# Mutating a nanobody against a STAS/SEC14 domain protein

A tryptophan, with its broad indole ring, sits in a helix near the C-terminal end of the target, a STAS/SEC14 domain-containing protein from Myxococcota. The binder is a 118-residue nanobody. All structures and outcomes here are computational: a prediction, not an assay, decides each verdict.

Target sequence: MVTVENREGRLIEVRQTGRVTVEELQASFPVFQRILSSKRERFVMATDWRGMRVLDSKTSEFLLGIMRDKNDRIERQVLVMDPSAVMGLQVHRLFKDAGGESRAVFESPDQARAWLDGVLTPLEMGSLRRFLTAGMAA

Starting nanobody: EVQLQASGGGLVQPGGSLRLSCAASGITFSTYVTSWYRQAPGKQREVVATISTRGNTYYQDSVEGRFTISRDMAKNTVYLQMNSLKPEDTAVYFCNALEAIGGGREYWGQGTQVTVSS

Computed backbone of the complex, before any changes:
């Protein structure tokens, strides 16, 4: 499943679990666009892939297209995933192919928070902490 | 050339203490998020402590209260003070530096063995 929320400031919180399809990405895209249009500033994106299966080629290509199209609207993206050699390779390839300079992937929510510490406000950091903790409960 | 040199490992009895050091050349830790990882035989590498560029610290639950990560910017060195050591802390410990700005370049030190046995 795919959820997209902007709970605090410039932080976009994206959760993706299970088998994510092109149809699900298409369905979530209008919410994502509405959030991006709500402010002139660039956003910071936290993406939680814990519990997500490896994307098939079609879905991966579609997601890459979205990432390339929105590079200029995202200041920084962090991605958190479960430990997985296969998922790790997919994510690194996806980030390399998307371009842009400010993406990182971690298996540790603490490292993800540490990496955004200099970018987010205290309120945004609090929202991020709650978001990442909720993913652990699943 | 970037090098991270981890040291300070050894054999210690349960309840004992060790201090690990990670000295860097080729980078300055001030612009890096730095972490200590450990890997026990047959297990995946796991992060145990992280310090942000602003000096905020984060710990794995199993070590919080016992381990302290810190930096000495004049010596360009990151430390891990390990107190109240337990047999389950036995692992090879690695330091890691991840660039906080730009492309996210990542550097790893060579491991230093910590063995906690009675």
């Amino acid at each position: 499943m795919v959820t997209v929320e902007n709970r605090e400031g410039r932080l976009i919180e994206v959760r993706q679990t299970g088998r994510v399809t092109v149809e699900e990405l298409q369905a979530s895209f209008p919410v994502f666009q509405r959030i991006l249009s709500s402010k002139r500033e660039r956003f910071v994106m936290a993406t939680d892939w814990r519990g997500m299966r490896v994307l098939d080629s079609k879905t991966s290509e579609f997601l890459l297209g979205i990432m390339r199209d929105k590079n200029d609207r995202i200041e920084r993206q962090v991605l958190v995933m479960d430990p997985s050699a296969v998922m790790g390779l997919q994510v690194h390839r996806l980030f390399k192919d998307a371009g842009g300079e400010s993406r990182a992937v971690f298996e540790s929510p603490d490292q993800a928070r540490a990496w955004l510490d200099g970018v987010l406000t205290p309120l945004e950091m609090g929202s991020l902490r709650r978001f990442l903790t909720a993913g652990m409960a699943a | 050339e970037v090098q991270l040199q981890a040291s300070g490992g050894g054999l210690v009895q349960p309840g004992g203490s060790l201090r690990l050091s990670c000295a860097a050349s080729g980078i300055t830790f001030s612009t890096y998020v730095t972490s200590w990882y450990r890997q026990a035989p047959g297990k995946q590498r796991e992060v145990v402590a992280t310090i942000s560029t602003r000096g905020n610290t984060y710990y794995q639950d199993s070590v919080e209260g016992r381990f302290t990560i810190s930096r000495d910017m004049a010596k360009n060195t990151v430390y891990l003070q390990m107190n109240s050591l337990k047999p389950e802390d036995t692992a090879v410990y690695f330091c890691n530096a991840l660039e906080a700005i730009g492309g996210g370049r990542e550097y790893w030190g060579q491991g230093t063995q910590v063995t906690v046995s009675s």

Residues are numbered sequentially along each chain, not by an antibody scheme. Each round mutates the parent, the best nanobody so far, and is judged against it.

## Round 1: T50V/R54Y

Here T50V/R54Y lowers predicted binding. These CDR2 mutations remove a hydroxyl and exchange a positive charge for an aromatic ring. Neither the starting design nor the variant docks convincingly, so contacts cannot explain the decline. The parent stays.

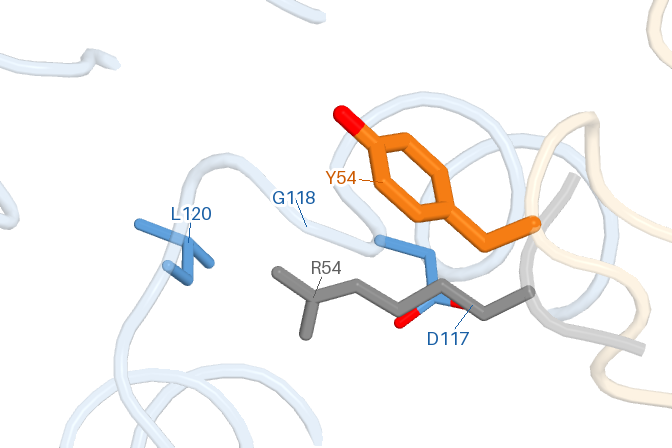
R54Y near target D117, G118 and L120, with the old side chain gray, the new one orange and target residues blue. Only one of the repeated predictions is pictured each time, with dashes for its possible hydrogen bonds; some don't hold up in repeat predictions, and the text doesn't count them.

## Round 2: L98I

Once L98I is made, the modelled interaction is strengthened. The complex now has a credible pose, with I98 of CDR3 resting against target F106. Isoleucine branches closer to the backbone than leucine, a shape that may fit better beside this strand's aromatic ring. L98I is carried forward.

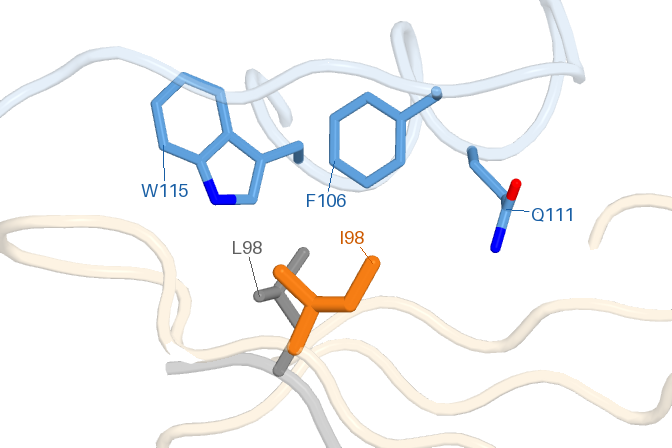
L98I with target F106, Q111 and W115.

## Round 3: T50E/Y58L

T50E/Y58L greatly weakens predicted affinity. In the parent's CDR2, T50 lies against target Q111, and Y58 covers D110, R113 and A114 of the same helix. The variant has no reliable pose. A carboxylate in a snug position and the loss of a broad ring could each be responsible. Both mutations are dropped.

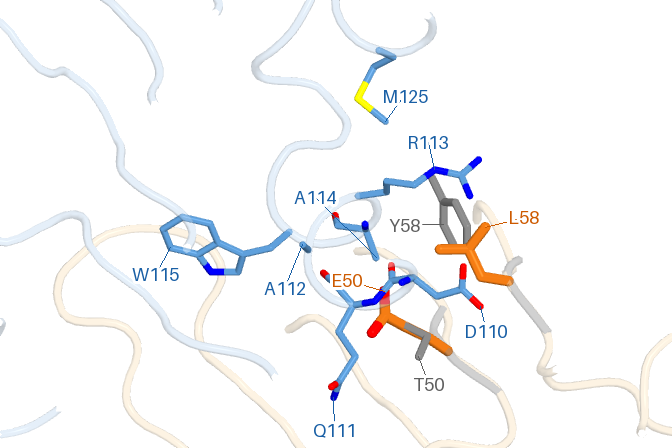
T50E/Y58L laid onto the parent's pose, with target D110 through W115 drawn alongside M125.

## Round 4: I98V/G104S

The computed effect of I98V/G104S on binding is a large improvement. V98 keeps the contact with target F106 despite losing a carbon. Also in CDR3, S104 grazes target R103 and A104, where glycine grazed only R103, and framework R45 gains a salt bridge to target E107. A smaller branched residue and a less flexible loop may seat the nanobody better, though their contributions cannot be separated. Both are kept.

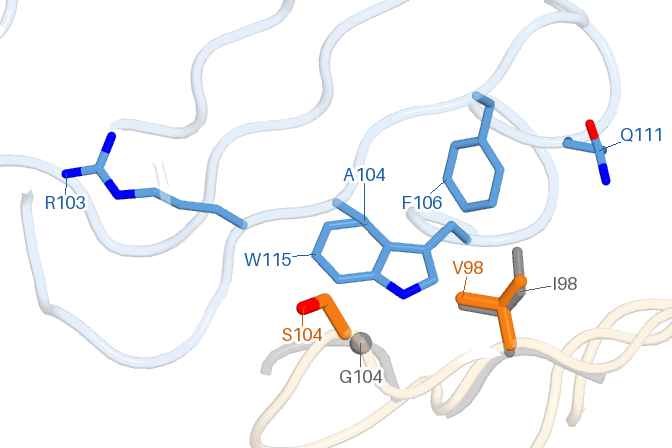
I98V/G104S with target R103, A104, F106, Q111 and W115.

## Round 5: E99H

For the E99H variant, predicted binding strength grows. This CDR3 position retains its backbone hydrogen bond to target W115, and the neighbouring binder residue A100 gains one to the same tryptophan. The benefit therefore seems indirect, perhaps a better-placed loop once the negative charge is gone. H99 joins the parent.

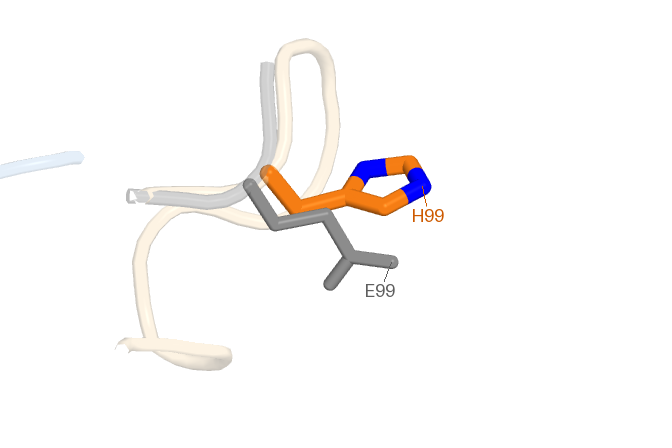
E99H, with no target residue close enough to draw.

## Round 6: S52Q/I101V

If S52Q/I101V is made, binding is expected to be much poorer. The parent's S52, in CDR2, sits against target A114 and D117 and hydrogen-bonds to the latter, while I101 in CDR3 skims target R76, E101, S102, R103 and W115. The variant docks differently: Q52 lies on target F62 and bonds to its backbone, and V101 meets target R73. Glutamine may be too long for the original site. The pair is discarded.

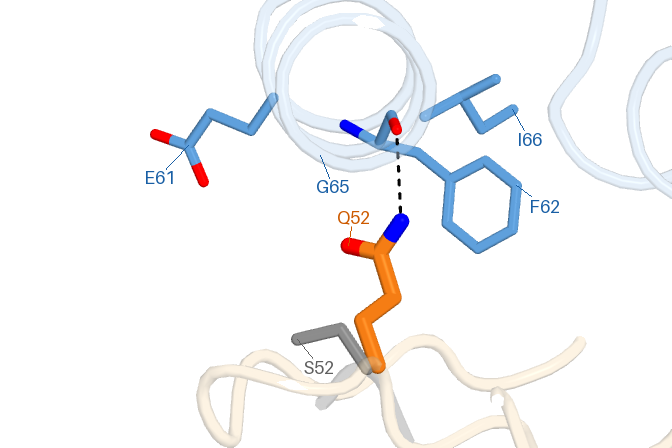
S52Q, with the old binder laid onto the new pose, beside target E61, F62, G65 and I66.

## Round 7: S35G/S52F

Here S35G/S52F sharply lowers predicted binding, and no dependable pose remains. Glycine removes the CDR1 hydroxyl that bonds to target Q111. Phenylalanine removes the one that bonds to target D117 and adds a bulky ring. Either change could disrupt the fit along the helix, and neither is kept.

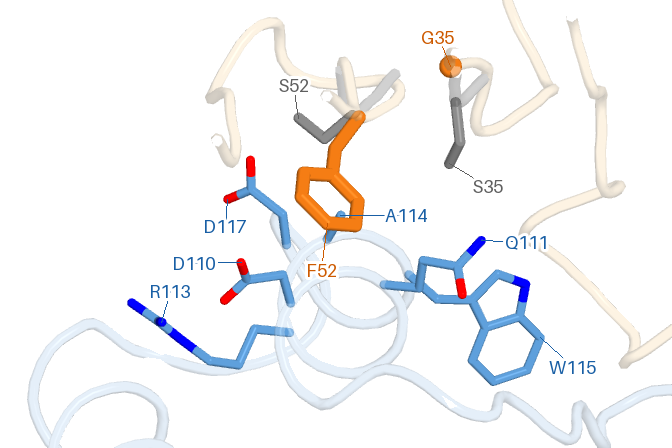
S35G/S52F laid onto the parent's pose, with target D110, Q111, R113, A114, W115 and D117.

## Round 8: Y58N/A100R

Once Y58N/A100R is made, the modelled interaction is severely undermined, and the pose becomes uncertain. Asparagine has much less surface than tyrosine to lay across target D110, R113 and A114. In the parent, the A100 backbone bonds to target R76 and W115, so arginine here may bring both crowding and repulsion from R76. The parent stands.

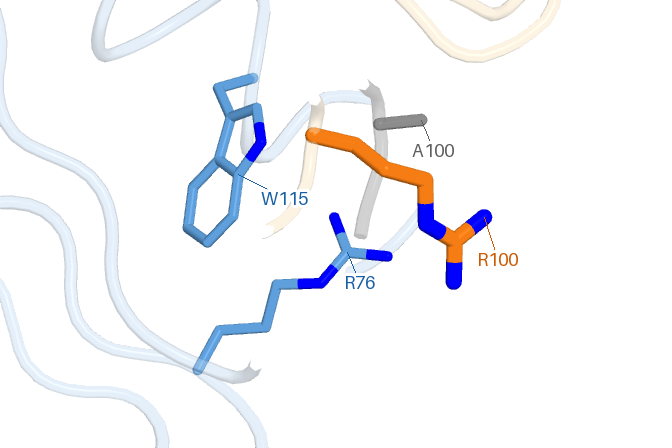
A100R with target R76 and W115.

## Round 9: E106S

E106S leaves predicted affinity essentially as it is. Neither glutamate nor serine at this CDR3 position contacts the target consistently, which probably explains why the charge is dispensable. The parent retains E106.

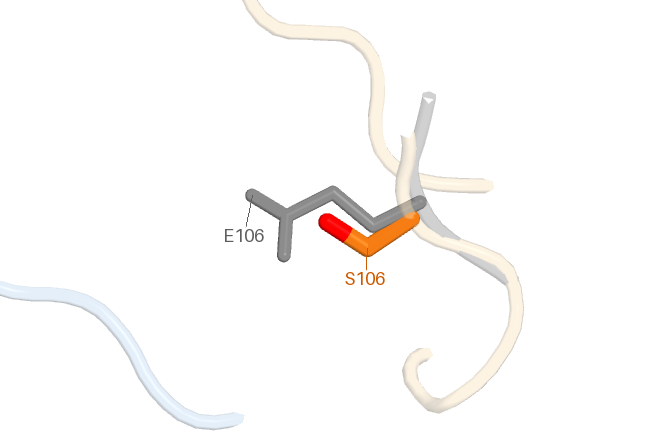
E106S, with no target residue near enough to show.

## Round 10: S35R/G102Y

The computed effect of S35R/G102Y on binding is a large reduction. The parent's S35 bonds to target Q111, and G102 in CDR3 pairs backbone to backbone with target E101. The variant cannot be placed with confidence. Arginine may overfill the space beside Q111, or tyrosine may disturb the loop. Both are set aside.

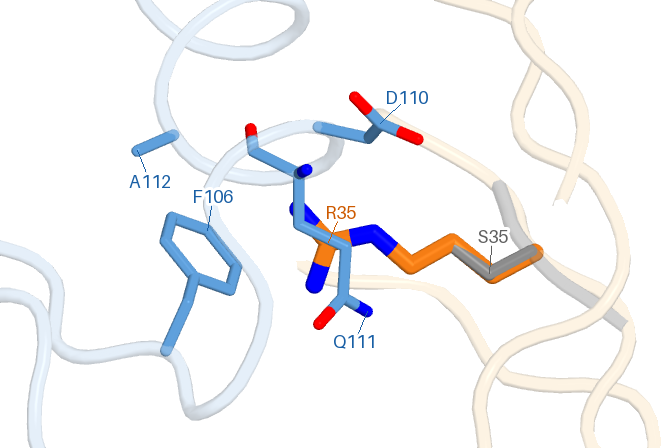
S35R laid onto the parent's pose, with target F106, D110, Q111 and A112.

## Round 11: S52R

For the S52R variant, predicted binding strength shrinks drastically, and no convincing pose is found. Arginine could in principle pair with target D117, yet this single mutation shows how much the parent relies on serine. Together with the glutamine and phenylalanine variants, it suggests that the space beside target A114 and D117 admits only a small side chain. S52 stays.

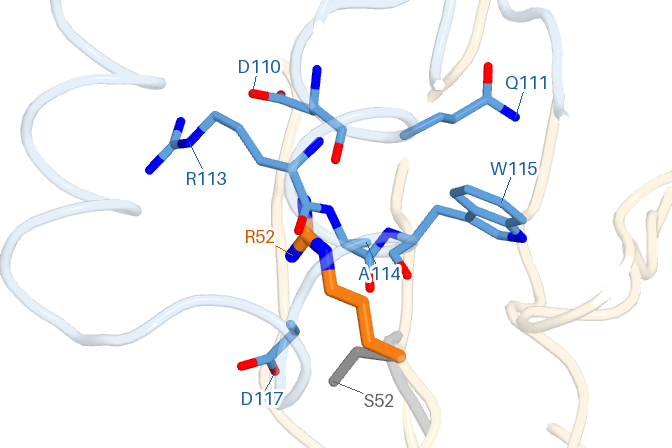
S52R laid onto the parent's pose, with target D110, Q111, R113, A114, W115 and D117.

## Round 12: Y59R

If Y59R is made, binding is expected to be comparable. Both residues at this CDR2 position only brush target D110, and arginine forms no salt bridge with it. The position appears too peripheral for the charge to help, and the parent is unchanged.

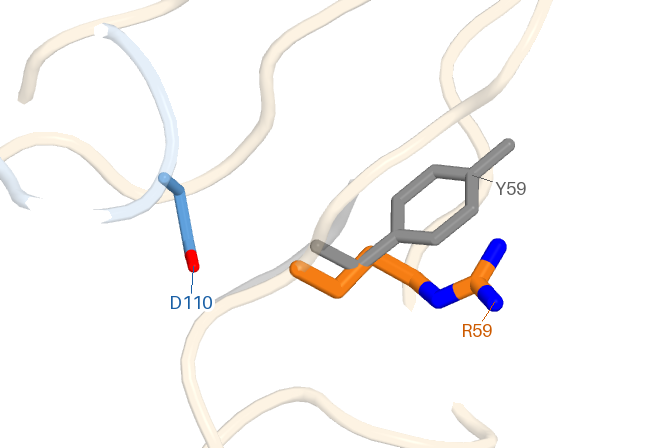
Y59R with target D110.

## Round 13: I101R/G102R

Here I101R/G102R raises predicted binding. R102 forms a salt bridge with target E101, where glycine offered a backbone hydrogen bond. R101 trades the glancing contacts of isoleucine for a position near the like charge of target R76. The salt bridge plausibly outweighs that repulsion, although neither mutation is tested alone. Both are carried forward.

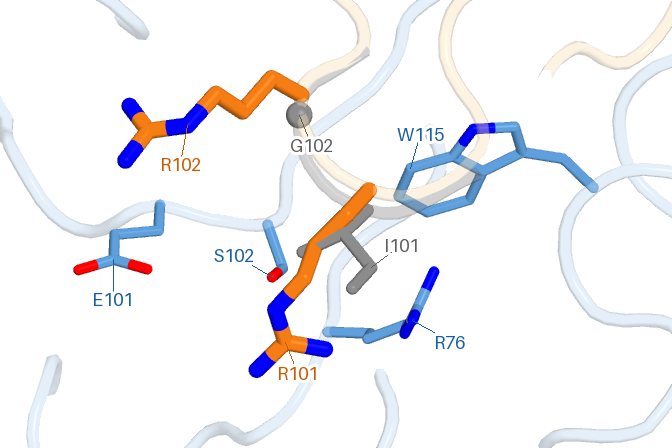
I101R/G102R with target R76, E101, S102 and W115.

## Round 14: Y58I/S104Y

Once Y58I/S104Y is made, the modelled interaction is heavily undermined. I58 still lies against target D110, R113 and A114. Y104 grazes target E101 and R103, where serine grazed R103, and binder N96 even gains a hydrogen bond to target Q111. These contacts do not explain the loss, though isoleucine may cover the helix less well than a flat ring. Neither mutation is retained.

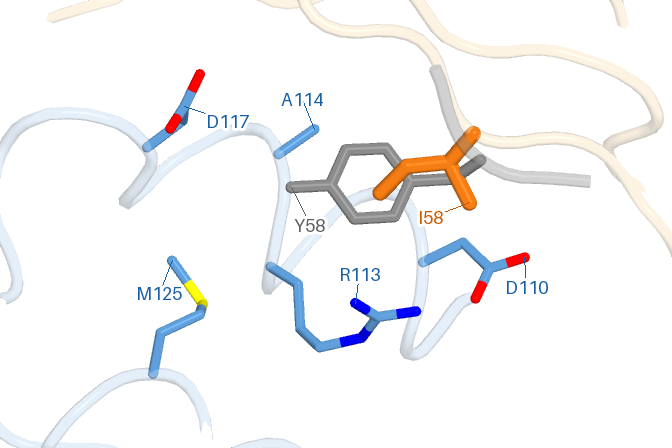
Y58I with target D110, R113, A114, D117 and M125.

## Round 15: Y58N/Y59K

Y58N/Y59K weakens predicted affinity. N58 keeps the contact with target D110 but loses R113 and A114, while K59, like tyrosine, only brushes D110. Since a positive charge at binder position 59 is neutral in round 12, the missing ring at 58 is the likelier cause. The parent stays.

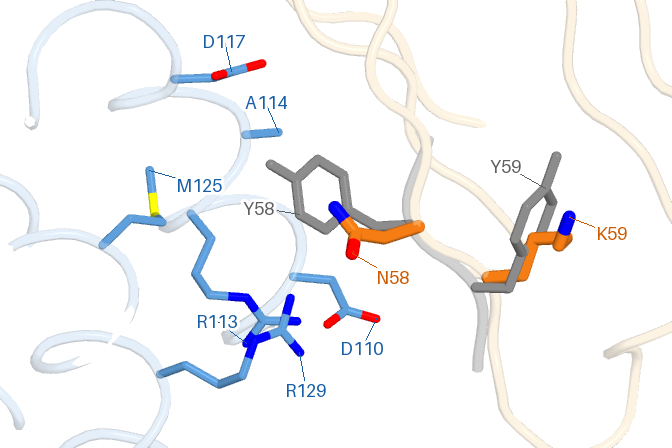
Y58N/Y59K with target D110, R113, A114, D117, M125 and R129.

## Round 16: S35A/R101Y

The computed effect of S35A/R101Y on binding is neutral. A35 gives up the hydrogen bond to target Q111 for a faint contact. Y101 removes the like-charge pairing, lies against target R76 and S102, and forms a backbone hydrogen bond to S102. Elsewhere, binder R54 gains a bond to the backbone of target G118, but binder R45 and V47 lose target E107 and S108, respectively. Gains and losses may cancel, and the pair is not adopted.

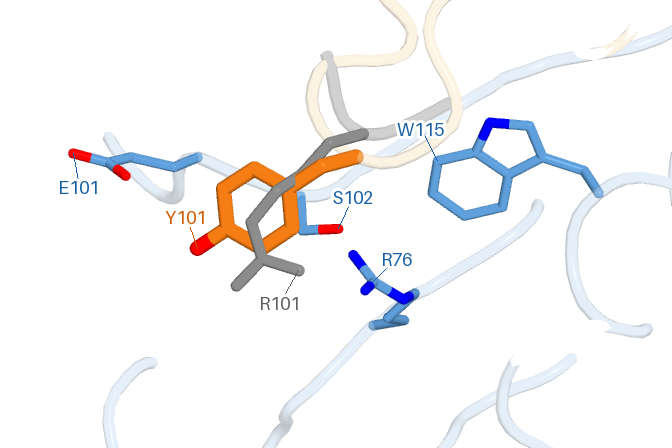
R101Y with target R76, E101, S102 and W115.

## Round 17: T34V/T53A

For the T34V/T53A variant, predicted binding strength grows. Neither position, in CDR1 and CDR2 respectively, has a stable target contact before or after. Binder S35 now also nestles against target Q111, while binder G103 loses a backbone hydrogen bond to target R103. The contacts give no clear explanation, though removing two hydroxyls may subtly reshape the loops. Both mutations are kept.

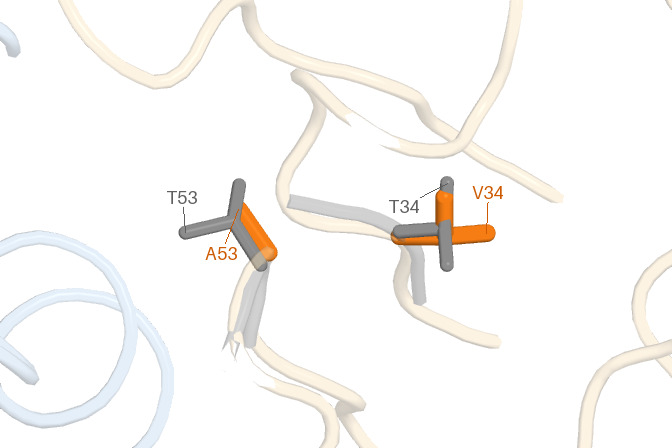
T34V/T53A, with no target residue within drawing range.

## The resulting nanobody

The best design is that of round 17, which differs from the start by T34V/T53A/L98V/E99H/I101R/G102R/G104S. It is predicted to bind far better than the starting nanobody, and its interface is modelled with confidence.

Final sequence: EVQLQASGGGLVQPGGSLRLSCAASGITFSTYVVSWYRQAPGKQREVVATISARGNTYYQDSVEGRFTISRDMAKNTVYLQMNSLKPEDTAVYFCNAVHARRGSREYWGQGTQVTVSS

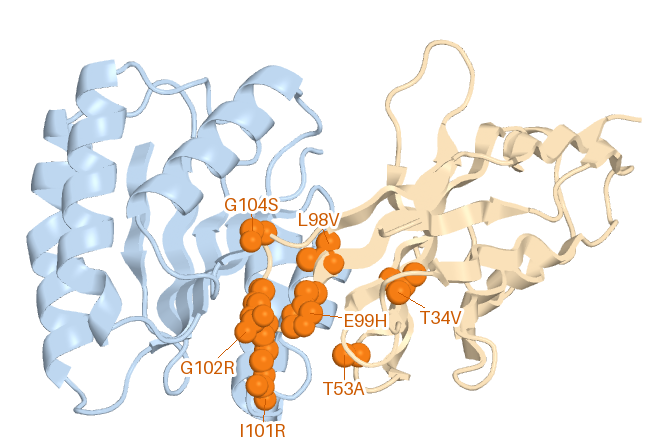
The whole final complex, with the target pale blue, the binder pale orange and side chains that differ from the start as orange spheres.

## What the predictions favor

The predictions favor a close fit along the target helix from D110 to W115 and the loop after it. Target Q111 takes hydrogen bonds from binder S35 and Y37, with V47 and T50 alongside, and binder V33 lies on target A114 and W115. Target D117 accepts bonds from binder S52 and N56. Serine is preferred at binder position 52, and tyrosine at 58, where it spans target D110, R113 and A114.

In CDR3, the preference is for a compact, branched hydrophobic residue at 98 against target F106, and histidine over glutamate at 99. The backbone at 99 and 100 bonds to target W115, and at 100 also to R76. Binder R102 and R45 supply positive partners for target E101 and E107. Binder positions 59 and 106 tolerate the substitutions tried.

The clearest thing to avoid is a large side chain at binder position 52, followed by loss of the ring at 58. Bulk at 35 or 104, glutamate at 50 and arginine at 100 are also suspect, although each is seen only alongside another mutation.